The target is small ribosomal subunit protein bS6 from Bacteroidota.

Target sequence: MKRHYETVFILTPVLSQIKVEETVEKIQNFLKEKNAMVEYHESWGLKKLAYSINNKTTGYYELIQFQIDYTKASKNKNIISDLDLNFKRDEKVIRFLTVKLDKYALVYAKNRIQKIKSFKIDNYDR

Starting nanobody, numbered sequentially along the chain: QVQLQESGGGLVQAGGSLRLSCAASGFPVSTYTTGWYRQAPGKEREFVAAISRRGRTRYADSVKGRFTISRDNAKNTVYLQMNSLKPEDTAVYYCAALRDAGGIWTFYWGQGTQVTVSS

Backbone model:
Amino acid sequence: MKRHYETVFILTPVLSQIKVEETVEKIQNFLKEKNAMVEYHESWGLKKLAYSINNKTTGYYELIQFQIDYTKASKNKNIISDLDLNFKRDEKVIRFLTVKLDKYALVYAKNRIQKIKSFKIDNYDR
Amino acid sequence: QVQLQESGGGLVQAGGSLRLSCAASGFPVSTYTTGWYRQAPGKEREFVAAISRRGRTRYADSVKGRFTISRDNAKNTVYLQMNSLKPEDTAVYYCAALRDAGGIWTFYWGQGTQVTVSS
């Protein structure tokens, strides 16, 4: 059974862009090592927060959509709780939320993937 | 690092024209597909136009014949020329760039510029 998830996390504004990219790659690699398939990544850059978090008024907003195939899952069936623990232990992450996408949320998530289809022009000529 | 900064928005009468600019830094615009989305209040962000790495263009049906996307590689800037503007074109316009790295698609977004078309 495949299940779809979306994780949104905010990184501390004091990071360099290189460090932001490294942190995102670390999370993507964690998911891949746990037999999750990363489907989509969205980066909003430095954004104002609605409220101060840890005396920060801005942060790097990142969104990752991924799926887990539980019919061929690894020994570790607690992938989501392990991801959340990884976020909690990482001082660079000031806020995060990971949600399972139900059938209605999947429609919304497909609209994000539709952005790729509408935007993509070069498909075979590289 | 990838950064996109929009400019050129404002208030314009219906039937008028406006040119938006998206200045890119941290990458040559010719190496990513770049383009424009827009978001009206209470609506989802929607595709407007894109220009590929090779210079090919695509437009949303609602803007074909009225809007033209172009790119100036020397200025590292993408433009959206908007003609025959209608009130329904009122929105925040966002510049976007699409990266494909290792089979993962990443969208980079600008901060947006407001376009308001009055009748």

All structures and outcomes here come from computational prediction, not from measurement.

## Mutant 1: position 105

The edit p.Trp105Asp puts a small acidic residue into the binder's CDR3. The original tryptophan rests against target Lys120 and makes a backbone-to-backbone hydrogen bond with target His41.

The edit is predicted to be neutral, so the starting design remains the current lead. Asp105 keeps the backbone bond and forms a salt bridge with Lys120, while binder Arg54 gains a backbone hydrogen bond to target Asp125. Charge pairing may compensate for the lost aromatic packing.

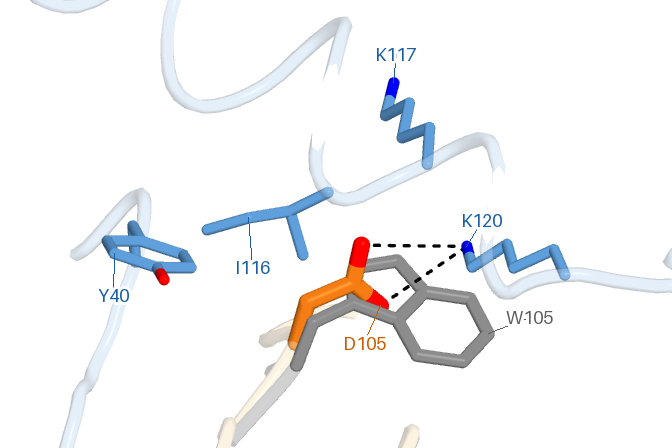
The edit p.Trp105Asp, with the old side chain in gray, the new one in orange, and target Tyr40, Ile116, Lys117 and Lys120 in blue. In every panel, a dashed line is a polar contact in that particular model; the text counts only contacts that most of the models share.

## Mutant 2: positions 53 and 56

Two CDR2 arginines change together in p.Arg53Tyr and p.Arg56Val. Arg53 has no consistent target contact, whereas Arg56 lies against target Ile121.

This mutant underperforms the current lead in silico and is dropped. The prediction cannot place it reliably on the target, so there are no new contacts to explain the result, and neither edit can be blamed alone.

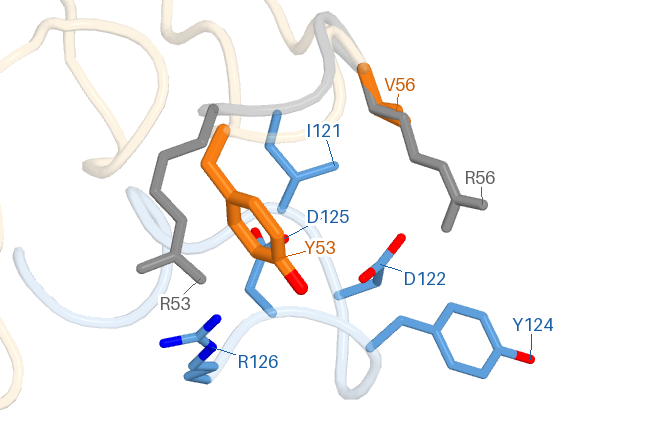
The edits p.Arg53Tyr and p.Arg56Val, with target Ile121, Asp122, Tyr124, Asp125 and Arg126.

## Mutant 3: positions 52 and 108

This mutant combines p.Ser52Asp in CDR2 with p.Tyr108Ile in CDR3. The serine touches target Ile121, and the tyrosine lies over target Ser43.

The calculation disfavors the pair, and neither edit is kept. No dependable bound arrangement emerges. The new carboxylate might be repelled by target Asp122 and Asp125, or isoleucine might cover the target strand less well than a flat ring.

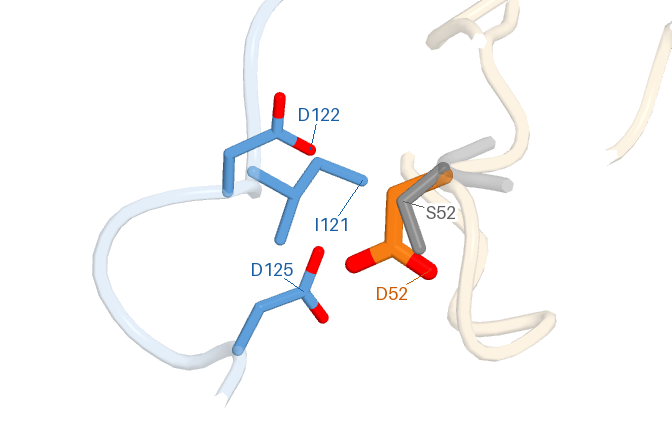
The edit p.Ser52Asp, with target Ile121, Asp122 and Asp125.

## Mutant 4: position 51

The edit p.Ile51Trp enlarges a CDR2 residue that only grazes target Ile121.

The modelled interaction is essentially unchanged, and the current lead stays. Trp51 finds no regular partner on the target, which suggests that its extra bulk falls outside the interface.

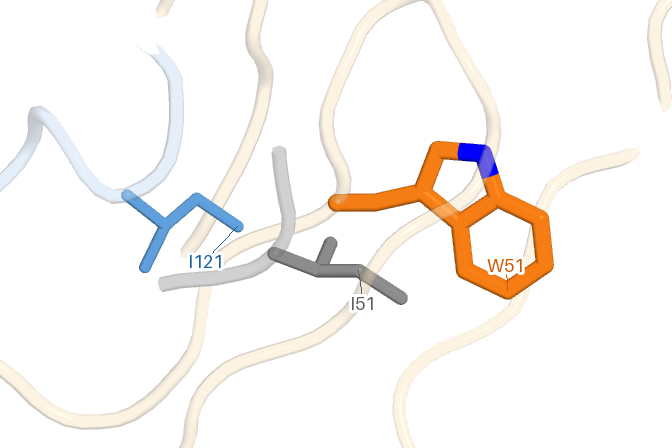
The edit p.Ile51Trp, with target Ile121.

## Mutant 5: position 56

In p.Arg56His, a shorter, mostly uncharged ring replaces the CDR2 arginine that leans on target Ile121.

The calculation has no real preference, so the edit is not carried forward. His56 just brushes Ile121, and binder Arg53 gains a hydrogen bond to the backbone of target Asp125. Either the original packing matters little or the new bond offsets its loss.

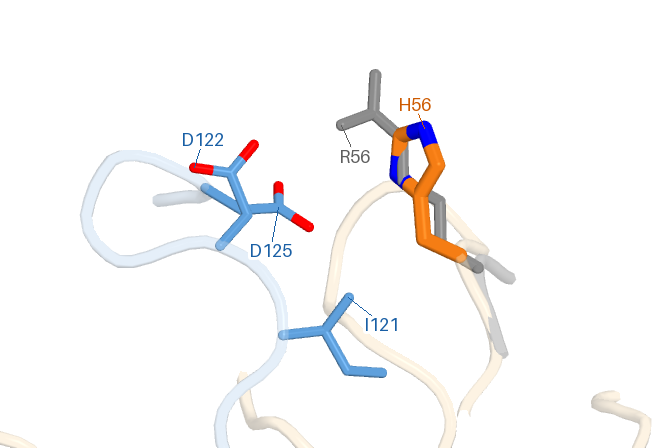
The edit p.Arg56His, with target Ile121, Asp122 and Asp125.

## Mutant 6: positions 56 and 106

Here p.Arg56Tyr accompanies p.Thr106Arg. Binder Arg56 contacts target Ile121, while Thr106 in CDR3 sits against target His41 and hydrogen-bonds to it.

Together the edits are predicted to weaken binding, and the current lead stands. The complex is too uncertain for its contacts to be read. A long arginine may be unable to reproduce threonine's close bond to His41, although the tyrosine could also contribute.

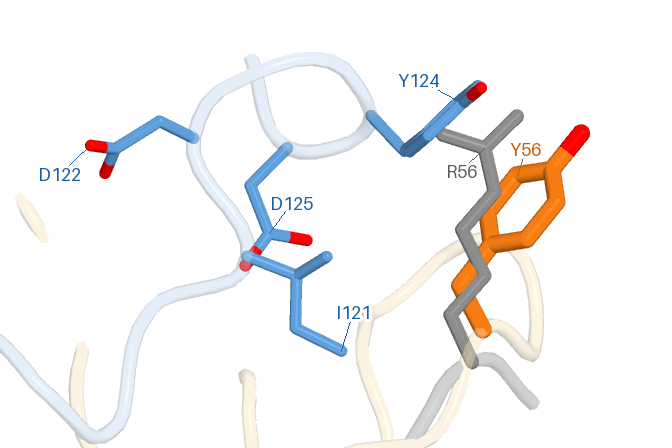
The edit p.Arg56Tyr, with target Ile121, Asp122, Tyr124 and Asp125.

## Mutant 7: position 107

The edit p.Phe107Trp widens a CDR3 ring that sits among target Tyr40, Ile116 and Phe119. The backbone at this position hydrogen-bonds to the backbones of target His41 and Ser43.

The modelled interaction gets weaker, and the edit is discarded. Although the mutant has no trustworthy placement, a plausible inference is that indole is too large for the space between the target's strand and helix.

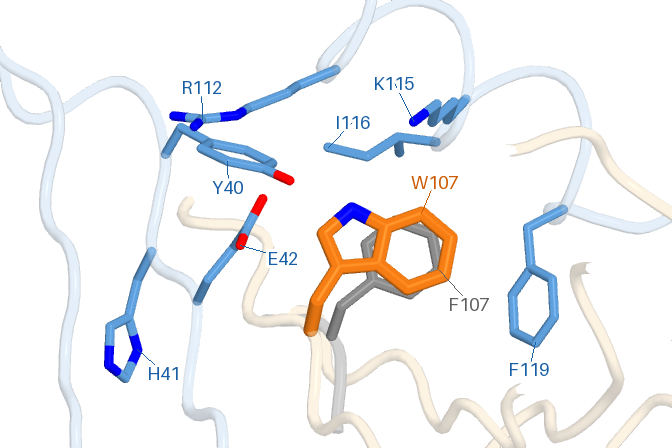
The edit p.Phe107Trp, with target residues including Tyr40, His41, Ile116 and Phe119.

## Mutant 8: position 56

With p.Arg56Ile, a branched hydrophobic side chain replaces the binder arginine beside target Ile121.

This mutant performs on a par with the current lead in silico and does not replace it. Ile56 makes only glancing contact with target Asp122, and binder Arg53 again bonds to the backbone of target Asp125. Position 56 appears not to require a positive charge.

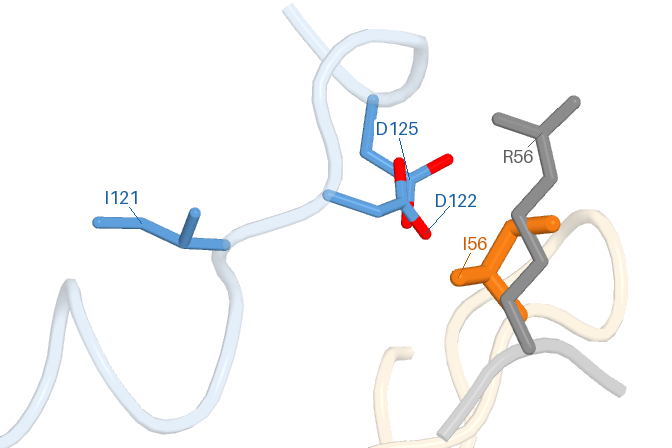
The edit p.Arg56Ile, with target Ile121, Asp122 and Asp125.

## Mutant 9: positions 56 and 106

The edits p.Arg56Ser and p.Thr106Val replace the arginine touching target Ile121 and the threonine hydrogen-bonded to target His41.

The pair is strongly disfavored by the calculation and is set aside, with no reliable model of the complex. Valine resembles threonine in shape but lacks its hydroxyl, so losing the His41 bond is a reasonable suspect. The neutral single edits at position 56 fit that reading, but serine there is not tested alone.

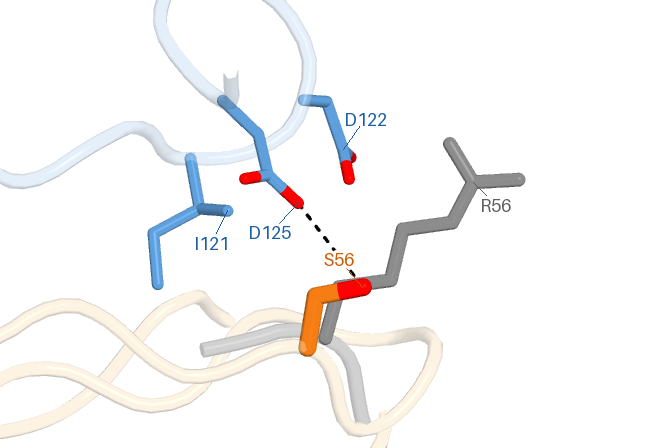
The edit p.Arg56Ser, with target Ile121, Asp122 and Asp125.

## Mutant 10: position 104

The edit p.Ile104Val trims one carbon from a CDR3 side chain that meets target Val38.

Predicted binding stays about level, and the current lead keeps its isoleucine. Val104 touches both Val38 and target Tyr40, so either branched residue seems able to cover this hydrophobic patch.

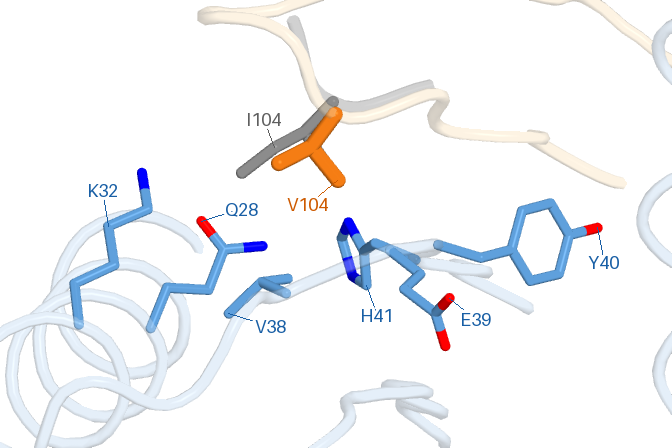
The edit p.Ile104Val, with target residues including Val38, Glu39, Tyr40 and His41.

## Mutant 11: positions 106 and 107

Adjacent CDR3 residues change in p.Thr106Ser and p.Phe107Ile. The threonine touches and hydrogen-bonds to target His41. The phenylalanine contacts target Tyr40, Ile116 and Phe119, with its backbone paired to His41 and Ser43.

This mutant outperforms the current lead in silico by a wide margin and takes its place, carrying both edits forward. Ser106 retains the hydrogen bond without the packing. Ile107 keeps the backbone pairing and the contacts with Tyr40 and Ile116, but no longer reaches Phe119.

Elsewhere, binder Tyr37 trades a hydrogen bond to the backbone of target Lys115 for contact with Ile116. Binder Arg58 now meets Phe119, and binder Ile104 meets Tyr40. Smaller side chains may let CDR3 settle more comfortably along the target strand, though the gain cannot be assigned to either edit.

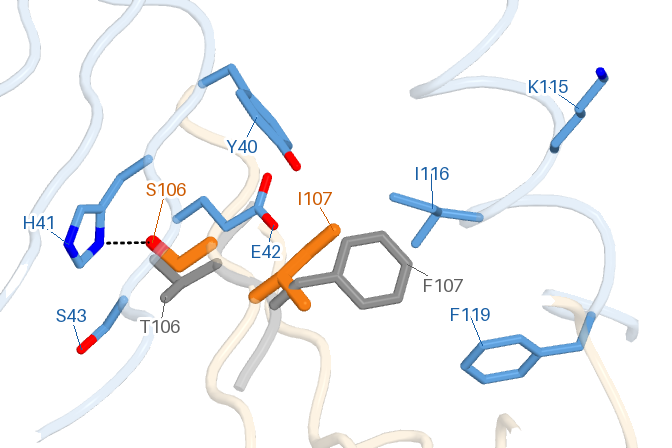
The edits p.Thr106Ser and p.Phe107Ile, with target residues including Tyr40, His41, Ser43, Ile116 and Phe119.

## Mutant 12: position 53

The edit p.Arg53Lys preserves the charge of a CDR2 residue that, in the current lead, only skims target Asp122.

It is predicted to be neutral and is not adopted. Lys53 lies against target Asp125, probably exchanging one loose association with this acidic loop for another.

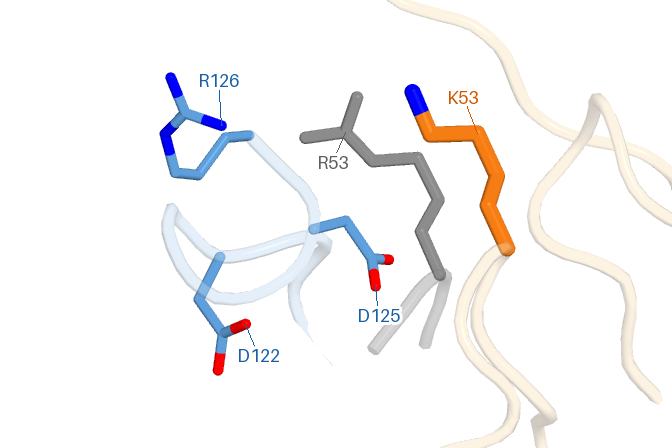
The edit p.Arg53Lys, with target Asp122, Asp125 and Arg126.

## Mutant 13: position 54

In p.Arg54Ile, a hydrophobic residue replaces a CDR2 arginine that has no persistent target contact in the current lead.

The calculation rates the two about equally, so arginine stays. Ile54 makes faint contact with target Asp125, and binder Ser52 now rests against that residue too. These peripheral adjustments seem to count for little.

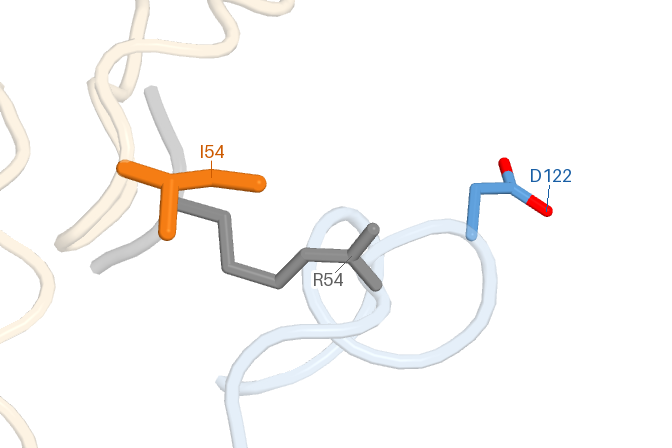
The edit p.Arg54Ile, with target Asp122.

## Mutant 14: position 100

The edit p.Asp100Leu removes a negative charge from CDR3, at a residue with no stable target contact.

The modelled interaction gets stronger, and this mutant becomes the current lead. Leu100 has no stable target contact either, but the interface shifts elsewhere. In the binder, Ser25 gains a hydrogen bond to target Gln17, Gln111 gains one to the backbone of target Leu46, and Ala96 meets target Phe119. Binder Gln1 loses contact with Gln17, binder Arg58 leaves Phe119, and binder Trp105 loses a backbone bond with target Glu39.

Direct contacts do not explain the gain. An effect on loop shape or overall charge is possible.

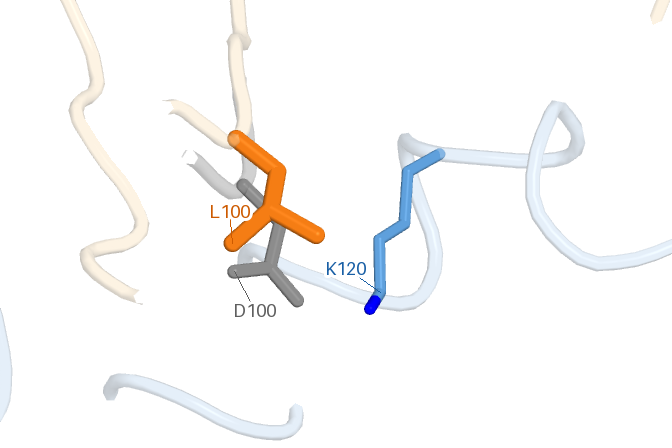
The edit p.Asp100Leu, with target Lys120.

## Mutant 15: position 101

The edit p.Ala101Ser adds a hydroxyl to a CDR3 residue that does not consistently reach the target.

No appreciable change in binding is predicted, and the edit is left out. Ser101 likewise lacks a regular target partner, which probably explains the indifference.

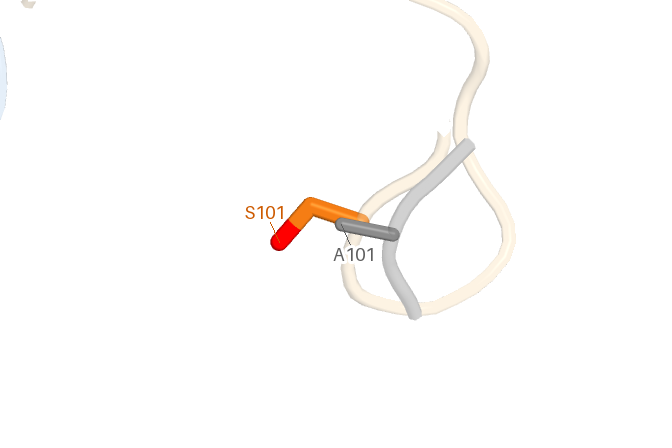
The edit p.Ala101Ser, with no target residue near enough to draw.

## What the predictions favor

The best design overall is mutant 14, which carries p.Asp100Leu, p.Thr106Ser and p.Phe107Ile. It far outperforms the starting nanobody in silico, and its interface is predicted with moderate confidence.

Final sequence: QVQLQESGGGLVQAGGSLRLSCAASGFPVSTYTTGWYRQAPGKEREFVAAISRRGRTRYADSVKGRFTISRDNAKNTVYLQMNSLKPEDTAVYYCAALRLAGGIWSIYWGQGTQVTVSS

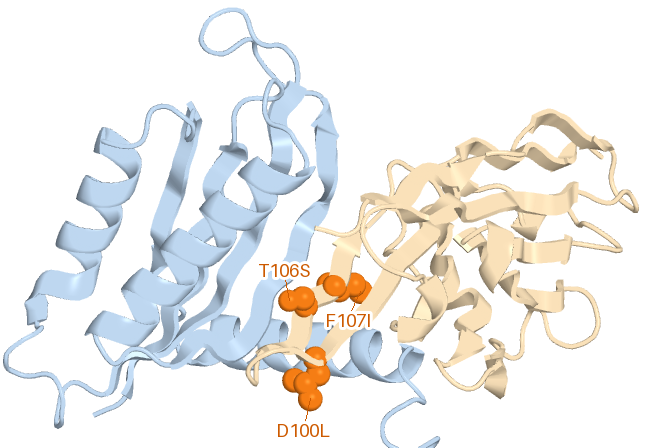
The whole final complex, with the target in pale blue, the binder in pale orange and the side chains that differ from the start as orange spheres.

The predictions favor a binder that runs along the target's strand, with the backbones of binder residues 105, 107 and 109 bonded to target His41 and Ser43. The preferred combination is a small hydroxyl side chain at 106, facing His41, and a compact hydrophobic one at 107, against target Tyr40 and Ile116. On either side, isoleucine or valine at binder position 104 covers target Val38, and binder Trp109 meets target Glu42 and Trp44. Position 105 accepts tryptophan or aspartate beside target Lys120, and leucine is preferred to aspartate at 100, apparently indirectly.

The other main contact in the models is target Phe119, surrounded by binder Thr33, Tyr37, Phe47, Ala50, Ala96 and Leu98. This largely hydrophobic cradle looks worth preserving, although no mutant tests it.

Single edits at CDR2 positions 51, 53, 54 and 56 make little predicted difference, but every double mutant involving that loop is disfavored. The calculations also argue against tryptophan at 107 and, less directly because the evidence comes from paired edits, against removing the hydroxyl at 106.